User: This antibody Fv is designed against an ASCH domain-containing protein from Acidimicrobiales.

Target: MTIDAVRDQTKTVTRRKVGSWESLKPGDRLTLIEKGMGLPKGAKQVVICEVEVVDVRVEPLSRITEAECAAEGFPQYTPFEFAAFWMAGHGYALPADERAVNRVLCRRIEWRYLDGEPS

Starting design: VH: QVQLLESGGKLVKPGGSLRLSCAASGFFIRMYDMIWIRQAPGKGLEWISYIMAKDGYTIYADSLMGRFTISRDNAKNSLYLQMNSLRTEDTAVYYCARDDFILIILPGDSDVENHWGQGTLVTVSS VL: DIVMTQSPLSLPVTPGEPASISCRSSQSVVNDNGVSLLEWYLQKPGQSPQLLIYLVSFRASGVPDRFSGSGSGTDFTLKISRVEAEDAGVYYCMQDVQAPFTFGGGTKVEIK

Predicted structure:
């Protein structure tokens, strides 16, 4: 879903449920792994990269903007479409309207890509 | 919340055709990769086909020999499997599943899950 | 195709006792970053399969911590520290490093 955005380094933000990633802080390193369910026969998975966390905060899911949809790796989604997608992937009912999105908190994690540095 | 409900499984004769449906609720099918998996009676699981959310790219197990087609209808929020030239070895319970984990973040990504339907039985017999 | 071989095929267990299931692949399931792409599923009687473990050792959402996975390369193990009645069913390993994605033949865990 976001693999192309990881490859071209346009994905810089992800959102997780509150309660996960509690100890994560700026300066921490994360490894991004592509799970390759859609790969051609015999192809190896796309190379995983390492990133450095630059910001972590809890915020309402509704604060996502069109620009941040692109930073999430979904430039084709409106903020409401992204919120519906996120909620369905995290155990929430589909939102009836934007007010339902306002009631959902998420942990927003932002990173920068490490320029070829091995860990 | 998330539910997948397969339908359309029935008795068909060898050489026949059948279309299975998978009705999705609790999410928009256009936003997720979707999978068909089958299980012959008393046997293990076999992955058979995949459709990507992003561009509709489809993948099939080689064992199907081009006889099956995966598709979706975003307006009906449904996934389909068109099965042609059916053989007795295609007898199985057919499951649809939603694939939730394409990008995994280490360490500590604990929110991964997937969802399967209850299955629909296809019997291919003279 | 990568062949996944499980043992044992059948595993009767007394409630409260540990259980261990082996999975071996015919080829490496390690990706370019050294990560083994190996999953475990449970199919309880009369139910569809459910994900237990991904990336060898990470528990899926809602999976109790009595389930643990280990291994690398071609040799993998699922352990249940104390089997409960609701753990009965058929356990499958699966590789998703390359298509076609393939499942092991299954291990039937029976509660005595």
């Amino acid at each position: 879903m976001t693999i192309d955005a990881v490859r071209d380094q346009t994905k810089t933000v992800t959102r997780r449920k509150v309660g996960s990633w509690e100890s994560l802080k700026p300066g921490d390193r994360l490894t991004l792994i592509e799970k390759g369910m859609g790969l051609p026969k015999g192809a190896k998975q796309v190379v995983i990269c390492e990133v450095e966390v630059v910001d972590v905060r809890v915020e309402p899911l509704s604060r996502i903007t069109e620009a941040e949809c692109a930073a999430e790796g979904f430039p084709q989604y409106t903020p409401f479409e992204f919120a519906a997608f996120w909620m369905a992937g995290h155990g929430y009912a589909l939102p009836a309207d934007e007010r339902a999105v306002n009631r959902v908190l998420c942990r927003r994690i932002e990173w920068r890509y490490l320029d070829g540095e091995p860990s | 919340q998330v539910q997948l409900l397969e339908s359309g499984g029935k008795l068909v004769k060898p050489g026949g055709s059948l279309r299975l449906s998978c009705a999705a609720s609790g999410f928009f099918i256009r936003m997720y990769d979707m999978i068909w998996i089958r299980q012959a009676p008393g046997k293990g699981l076999e992955w058979i086909s995949y459709i990507m959310a992003k561009d509709g790219y489809t993948i099939y197990a080689d064992s199907l020999m081009g006889r099956f087609t995966i598709s979706r209808d975003n307006a009906k929020n449904s996934l389909y499997l068109q099965m042609n030239s059916l053989r007795t070895e295609d007898t199985a319970v057919y499951y649809c599943a939603r694939d939730d984990f394409i990008l995994i973040i280490l360490p500590g990504d604990s929110d991964v899950e997937n969802h399967w339907g209850q299955g629909t039985l296809v019997t291919v017999s003279s | 195709d990568i062949v996944m071989t499980q043992s044992p095929l059948s595993l009767p267990v007394t409630p409260g006792e540990p259980a261990s299931i082996s999975c071996r692949s015919s080829q490496s399931v390690v990706n370019d970053n050294g990560v083994s792409l190996l999953e475990w599923y449970l199919q309880k009687p009369g139910q569809s399969p459910q994900l237990l473990i991904y990336l060898v050792s990470f528990r899926a959402s809602g999976v109790p911590d009595r389930f643990s996975g280990s291994g690398s390369g071609t040799d993998f193990t699922l352990k249940i520290s104390r089997v409960e009645a609701e753990d009965a069913g058929v356990y499958y390993c699966m590789q998703d490093v390359q298509a076609p994605f393939t499942f092991g033949g299954g291990t039937k865990v029976e509660i005595k």

How does it sit on the target?

Reply: All structures and binding effects here are computed predictions, not measurements. Numbering is sequential along each chain; antibody residues are marked heavy or light, and unmarked residues are the target's.

CDR-H3 runs along a target strand, with heavy I102, heavy I104 and heavy L106 pairing backbone to backbone with target K35, I33 and T31. In CDR-H1, heavy F28, heavy M31 and heavy Y32 cover the helical surface around target A84, F85 and A88. Light E39 and light D96 form salt bridges with K35.

User: Does heavy L103→R, in CDR-H3, leave the antibody binding better or worse than the start?

Reply: Worse, by prediction. The leucine rests against K11, whereas the arginine cannot be placed with confidence. A positive charge near K11 and R16 may be unwelcome, though the uncertain structure makes that tentative. The start remains the current lead.

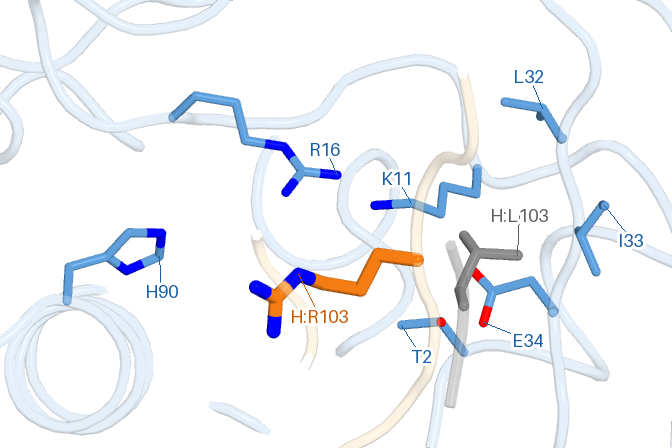
Heavy L103→R is shown with the old side chain gray, the new one orange, and target residues including K11, R16 and E34 blue. Only one of the repeated predictions is pictured each time, with dashes for its possible hydrogen bonds; the description keeps to bonds found in a majority of the models.

User: Where does heavy G26→V, in CDR-H1, land relative to the current lead?

Reply: On par in the predictions, so glycine stays. Both residues only graze A88 and L94, suggesting that the added carbons find little to pack against.

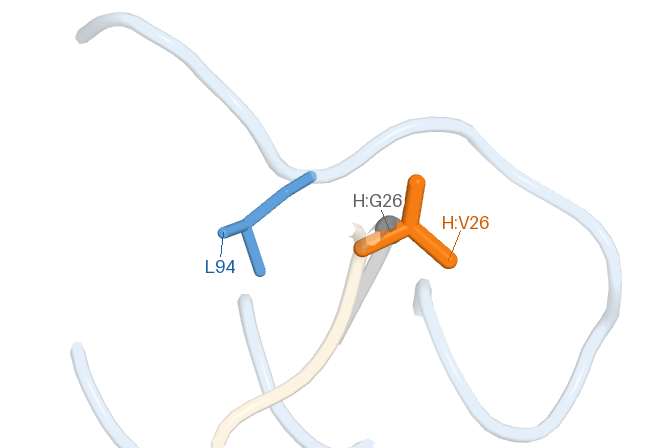
Heavy G26→V is shown beside target L94.

User: Rank heavy I102→G, in CDR-H3, against the current lead: which binds more strongly?

Reply: The variant is predicted to be stronger and becomes the current lead. The isoleucine's backbone hydrogen bond with K35 gives way to glancing contact with I33, E34 and K35. Heavy Y32 also loses its bond to the F85 backbone, and heavy Y50 and heavy I59 leave G38. These losses do not explain the gain, although glycine's flexibility might relieve strain in the loop.

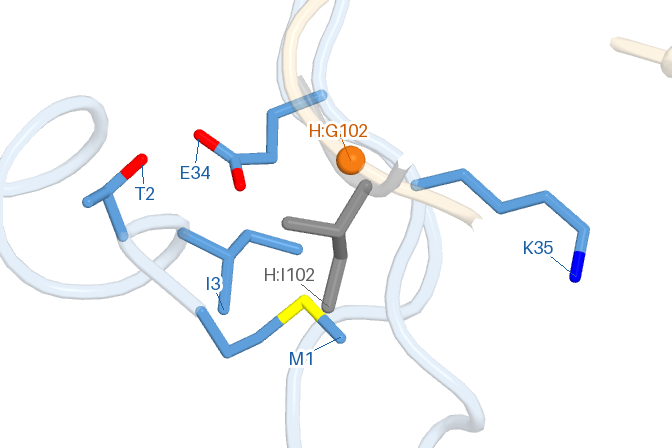
Heavy I102→G is shown with target M1, T2, I3, E34 and K35.

User: Say what light F58→N, in CDR-L2, does to the interaction.

Reply: Nothing notable; the modelled interaction holds, and the replacement is not kept. The phenylalanine only brushes I33, and the asparagine makes no consistent contact. Elsewhere, heavy Y32 gains hydrogen bonds to the target backbone while some packing disappears, including heavy I104 against I33. The position appears peripheral.

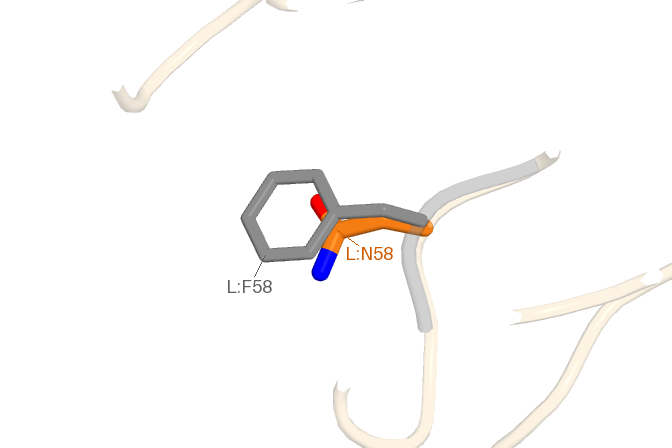
Light F58→N is shown with the old binder laid onto the new pose and no target residue near enough to draw.

User: Tell me whether heavy G108→V, in CDR-H3, leaves the antibody binding the target better or worse than the current lead.

Reply: Neither; predicted binding is about equal, and the current lead stands. Glycine skims W21, while valine packs against W21 and L30 and hydrogen-bonds to W21 through its backbone. Heavy I105 loses contact with R16, which may offset the gains.

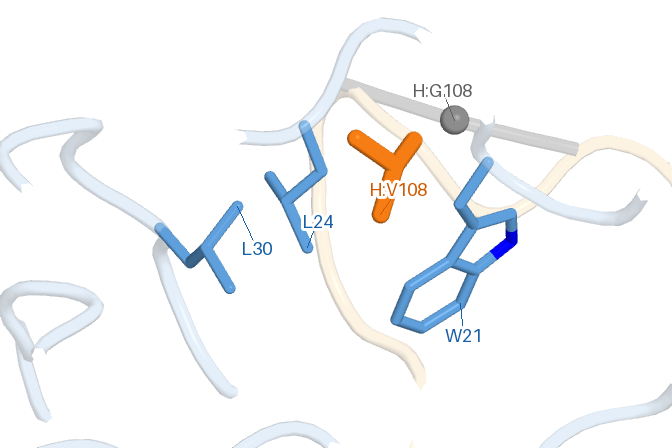
Heavy G108→V is shown with target W21, L24 and L30.

User: Where does heavy L106→N, in the same loop, land?

Reply: Level with the current lead in computed binding, so leucine stays. Both keep the backbone pairing with T31. Asparagine trades packing against I33 for contact with L30 and another hydrogen bond to the T31 backbone. The main chain may matter more here than the side chain.

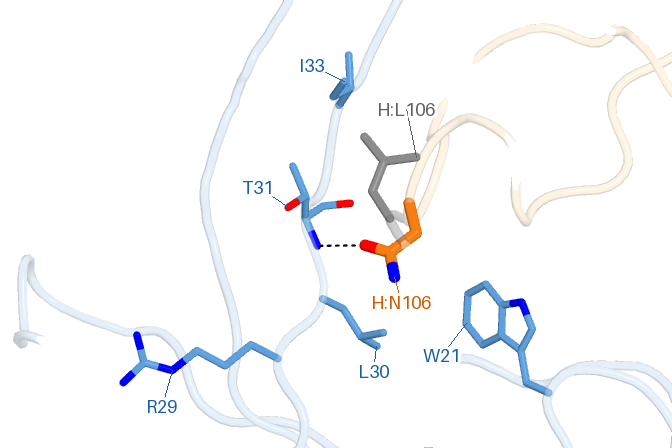
Heavy L106→N is shown near target L30, T31 and I33.

User: Rank heavy M52→R/I105→V/E113→Q against the current lead. The first is in CDR-H2, the others in CDR-H3.

Reply: The variant has the stronger predicted binding, and all three replacements carry forward. Heavy M52 packs against L39, while the arginine only skirts G38, L39 and P40. Heavy V105 keeps the isoleucine's hydrophobic contacts with W21, L30 and L32 but drops R16. Heavy position 113 hardly reaches G89 either way.

Elsewhere, heavy Y32 regains its bond to the F85 backbone, and heavy Y50 and heavy I59 return to G38. That may help, but this trial cannot credit any single replacement.

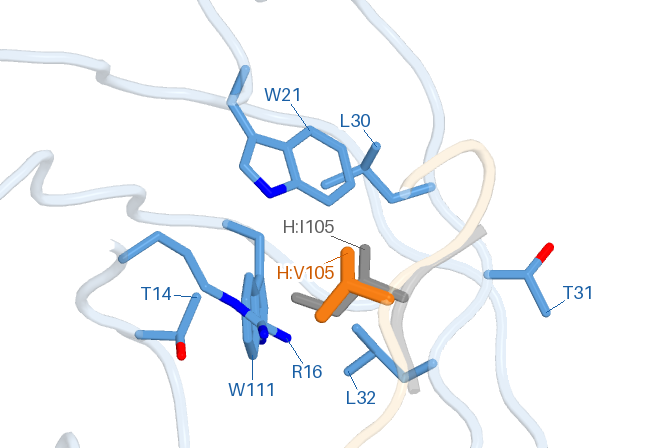
Heavy I105→V is shown among target R16, W21, L30 and L32.

User: What does heavy G26→Y, in CDR-H1, do to the interaction?

Reply: It is predicted to loosen it, so glycine stays. Tyrosine still only grazes A88 and L94. Other contacts shift both ways: heavy I35 gains M37, for example, while heavy I104 loses I33. Since valine is tolerated here, the larger ring may disturb the loop, but the local contacts show no clear cause.

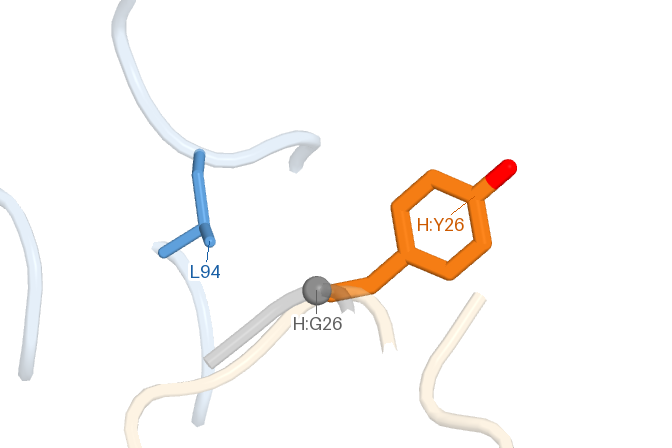
Heavy G26→Y is shown beside target L94.

User: With heavy D99→L, in CDR-H3, does the antibody bind better or worse than the current lead?

Reply: Worse in the model, and aspartate is retained. Leucine turns a faint contact with M37 into real packing, but heavy Y57 loses P40 and heavy I59 loses G38. A small polar residue may support the base of this loop better than a hydrophobic one.

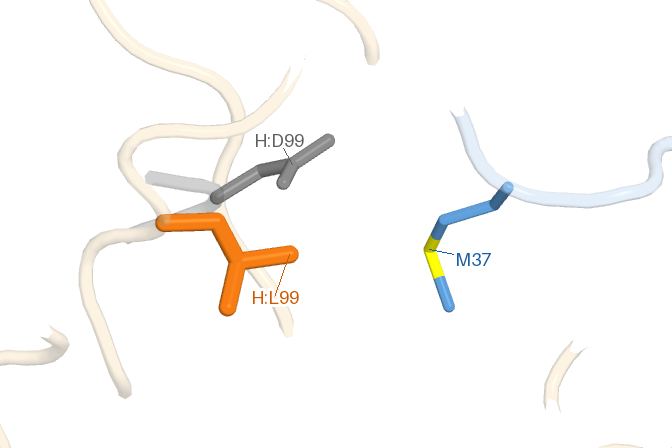
Heavy D99→L is shown next to target M37.

User: Where does heavy I104→R, in CDR-H3, land relative to the current lead?

Reply: Far below it in predicted binding, so it is dropped. The backbone pairing with I33 survives, but the side-chain packing against I33 goes. That packing also disappears with light F58→N at no evident cost, so the larger problem may be placing a long, charged side chain beside this hydrophobic residue.

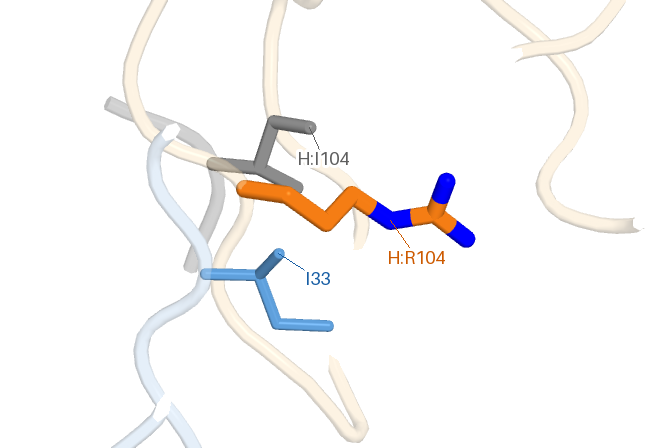
Heavy I104→R is shown with target I33.

User: Which binds more strongly, the current lead or heavy F101→D, also in CDR-H3?

Reply: The current lead is predicted to, and it stays. The phenylalanine lies against K35 and M37, whereas aspartate leaves both and merely brushes M1. Although lysine is positively charged, this spot seems to favor a ring against its hydrocarbon stem over another acid nearby.

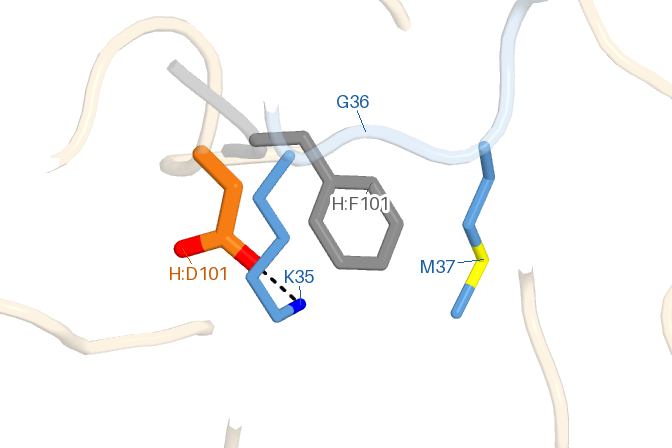
Heavy F101→D is shown with target K35, G36 and M37.

User: Say what light L37→Y, in CDR-L1, does to the interaction.

Reply: It tightens the predicted interaction greatly, and this variant becomes the current lead. Leucine packs only against Q45. Tyrosine keeps that contact, adds I33 and K35, and hydrogen-bonds to the E34 backbone. Its long ring and polar tip plausibly suit a surface combining nonpolar side-chain atoms with exposed backbone. Among other shifts, heavy I35 gains M37 and heavy D62 forms a salt bridge with K41, while heavy V105 loses L32.

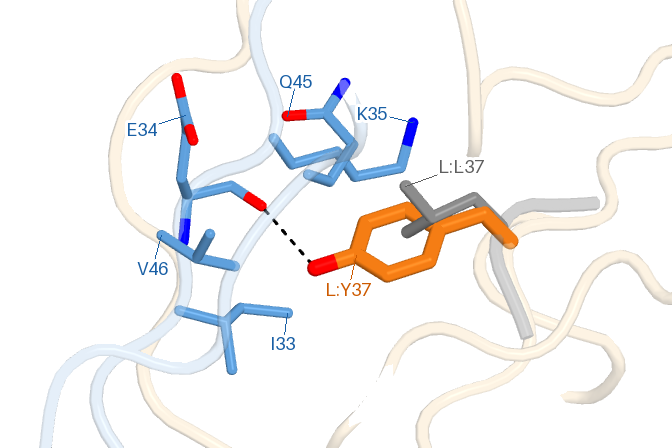
Light L37→Y is shown with target I33, E34, K35 and Q45, the old binder laid onto the new pose.

User: Does light L55→F, in CDR-L2, leave the antibody binding the target better or worse than the current lead?

Reply: Neither; expected binding is about the same, so leucine stays. Both side chains pack against I33 and K35. With phenylalanine, light Y37 loses I33, and heavy D109 loses its R16 packing and W21 hydrogen bond. Extra bulk seems to add little on a patch that is already covered.

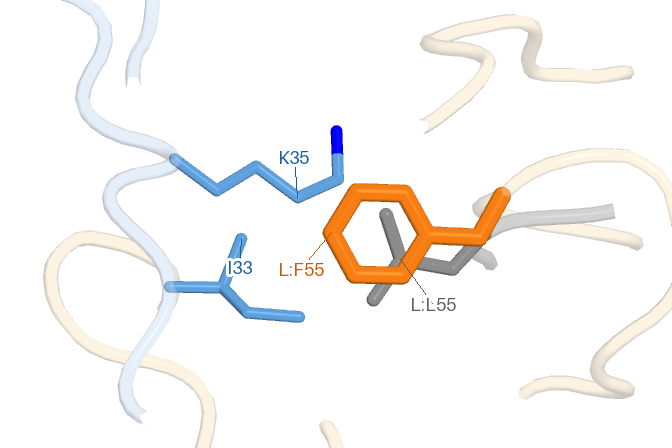
Light L55→F is shown beside target I33 and K35.

User: Where does heavy F27→N, in CDR-H1, land?

Reply: Below the current lead in the predictions, so it is not kept. Both residues scarcely reach A88 and L94. Elsewhere, light D96 loses M37 while heavy V2 and heavy D111 gain contacts. The contacts leave the decline unexplained; the phenylalanine may support the loop from within.

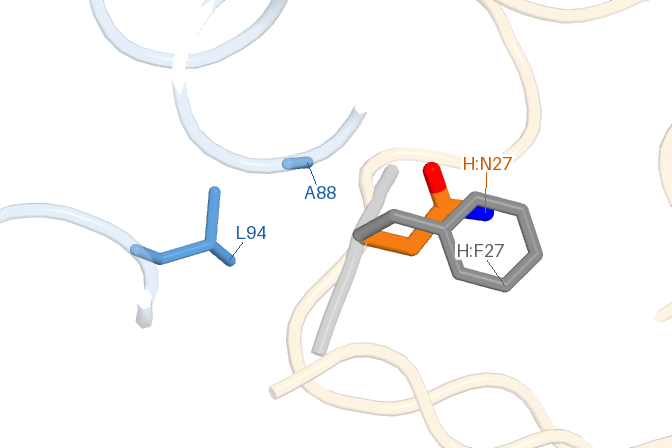
Heavy F27→N is shown with target A88 and L94.

User: Which design is best overall?

Reply: The one carrying heavy M52→R/I102→G/I105→V/E113→Q and light L37→Y. It is predicted to bind far better than the start, with a confidently modelled interface.

Final design: VH: QVQLLESGGKLVKPGGSLRLSCAASGFFIRMYDMIWIRQAPGKGLEWISYIRAKDGYTIYADSLMGRFTISRDNAKNSLYLQMNSLRTEDTAVYYCARDDFGLIVLPGDSDVQNHWGQGTLVTVSS VL: DIVMTQSPLSLPVTPGEPASISCRSSQSVVNDNGVSYLEWYLQKPGQSPQLLIYLVSFRASGVPDRFSGSGSGTDFTLKISRVEAEDAGVYYCMQDVQAPFTFGGGTKVEIK

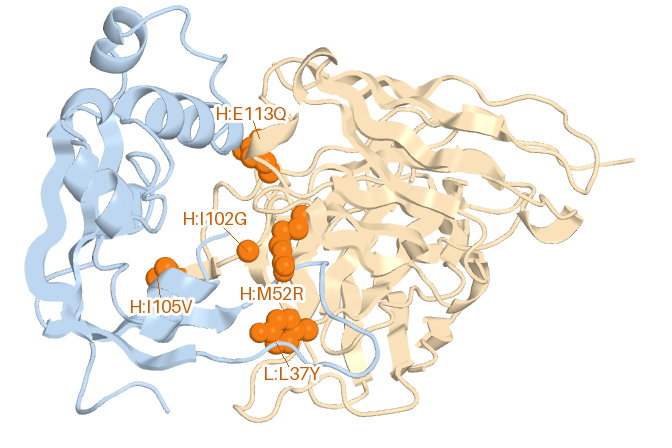
The whole final complex is shown with the target pale blue, the binder pale orange, and side chains that differ from the start as orange spheres.

User: What does this target want from a binder?

Reply: The predictions favor close coverage of I33, K35 and M37. That means tyrosine at light 37, the clearest single gain, with hydrophobic side chains at heavy 101 and light 55, and acids at light 39 and light 96 to pair with K35. They also favor keeping heavy I104, although its I33 contact is not a steady feature of the final model.

Around this center, heavy F28, heavy M31 and heavy Y32 supply nonpolar surface for the target helix, while heavy Y50 and heavy I59 cover the loop from M37 to L39. Complementary charges complete the interface: heavy R30 with E81, heavy K54 with D4, heavy D62 with K41, heavy D109 with R16, and light D32 with K44. Glycine is preferred to isoleucine at heavy 102, and heavy R52, heavy V105 and heavy Q113 are supported only as a set.

The predictions disfavor arginine at heavy 103 and especially heavy 104, aspartate at heavy 101, leucine at heavy 99, tyrosine at heavy 26 and asparagine at heavy 27. Simply adding bulk, as at heavy 108 or light 55, brings no expected gain.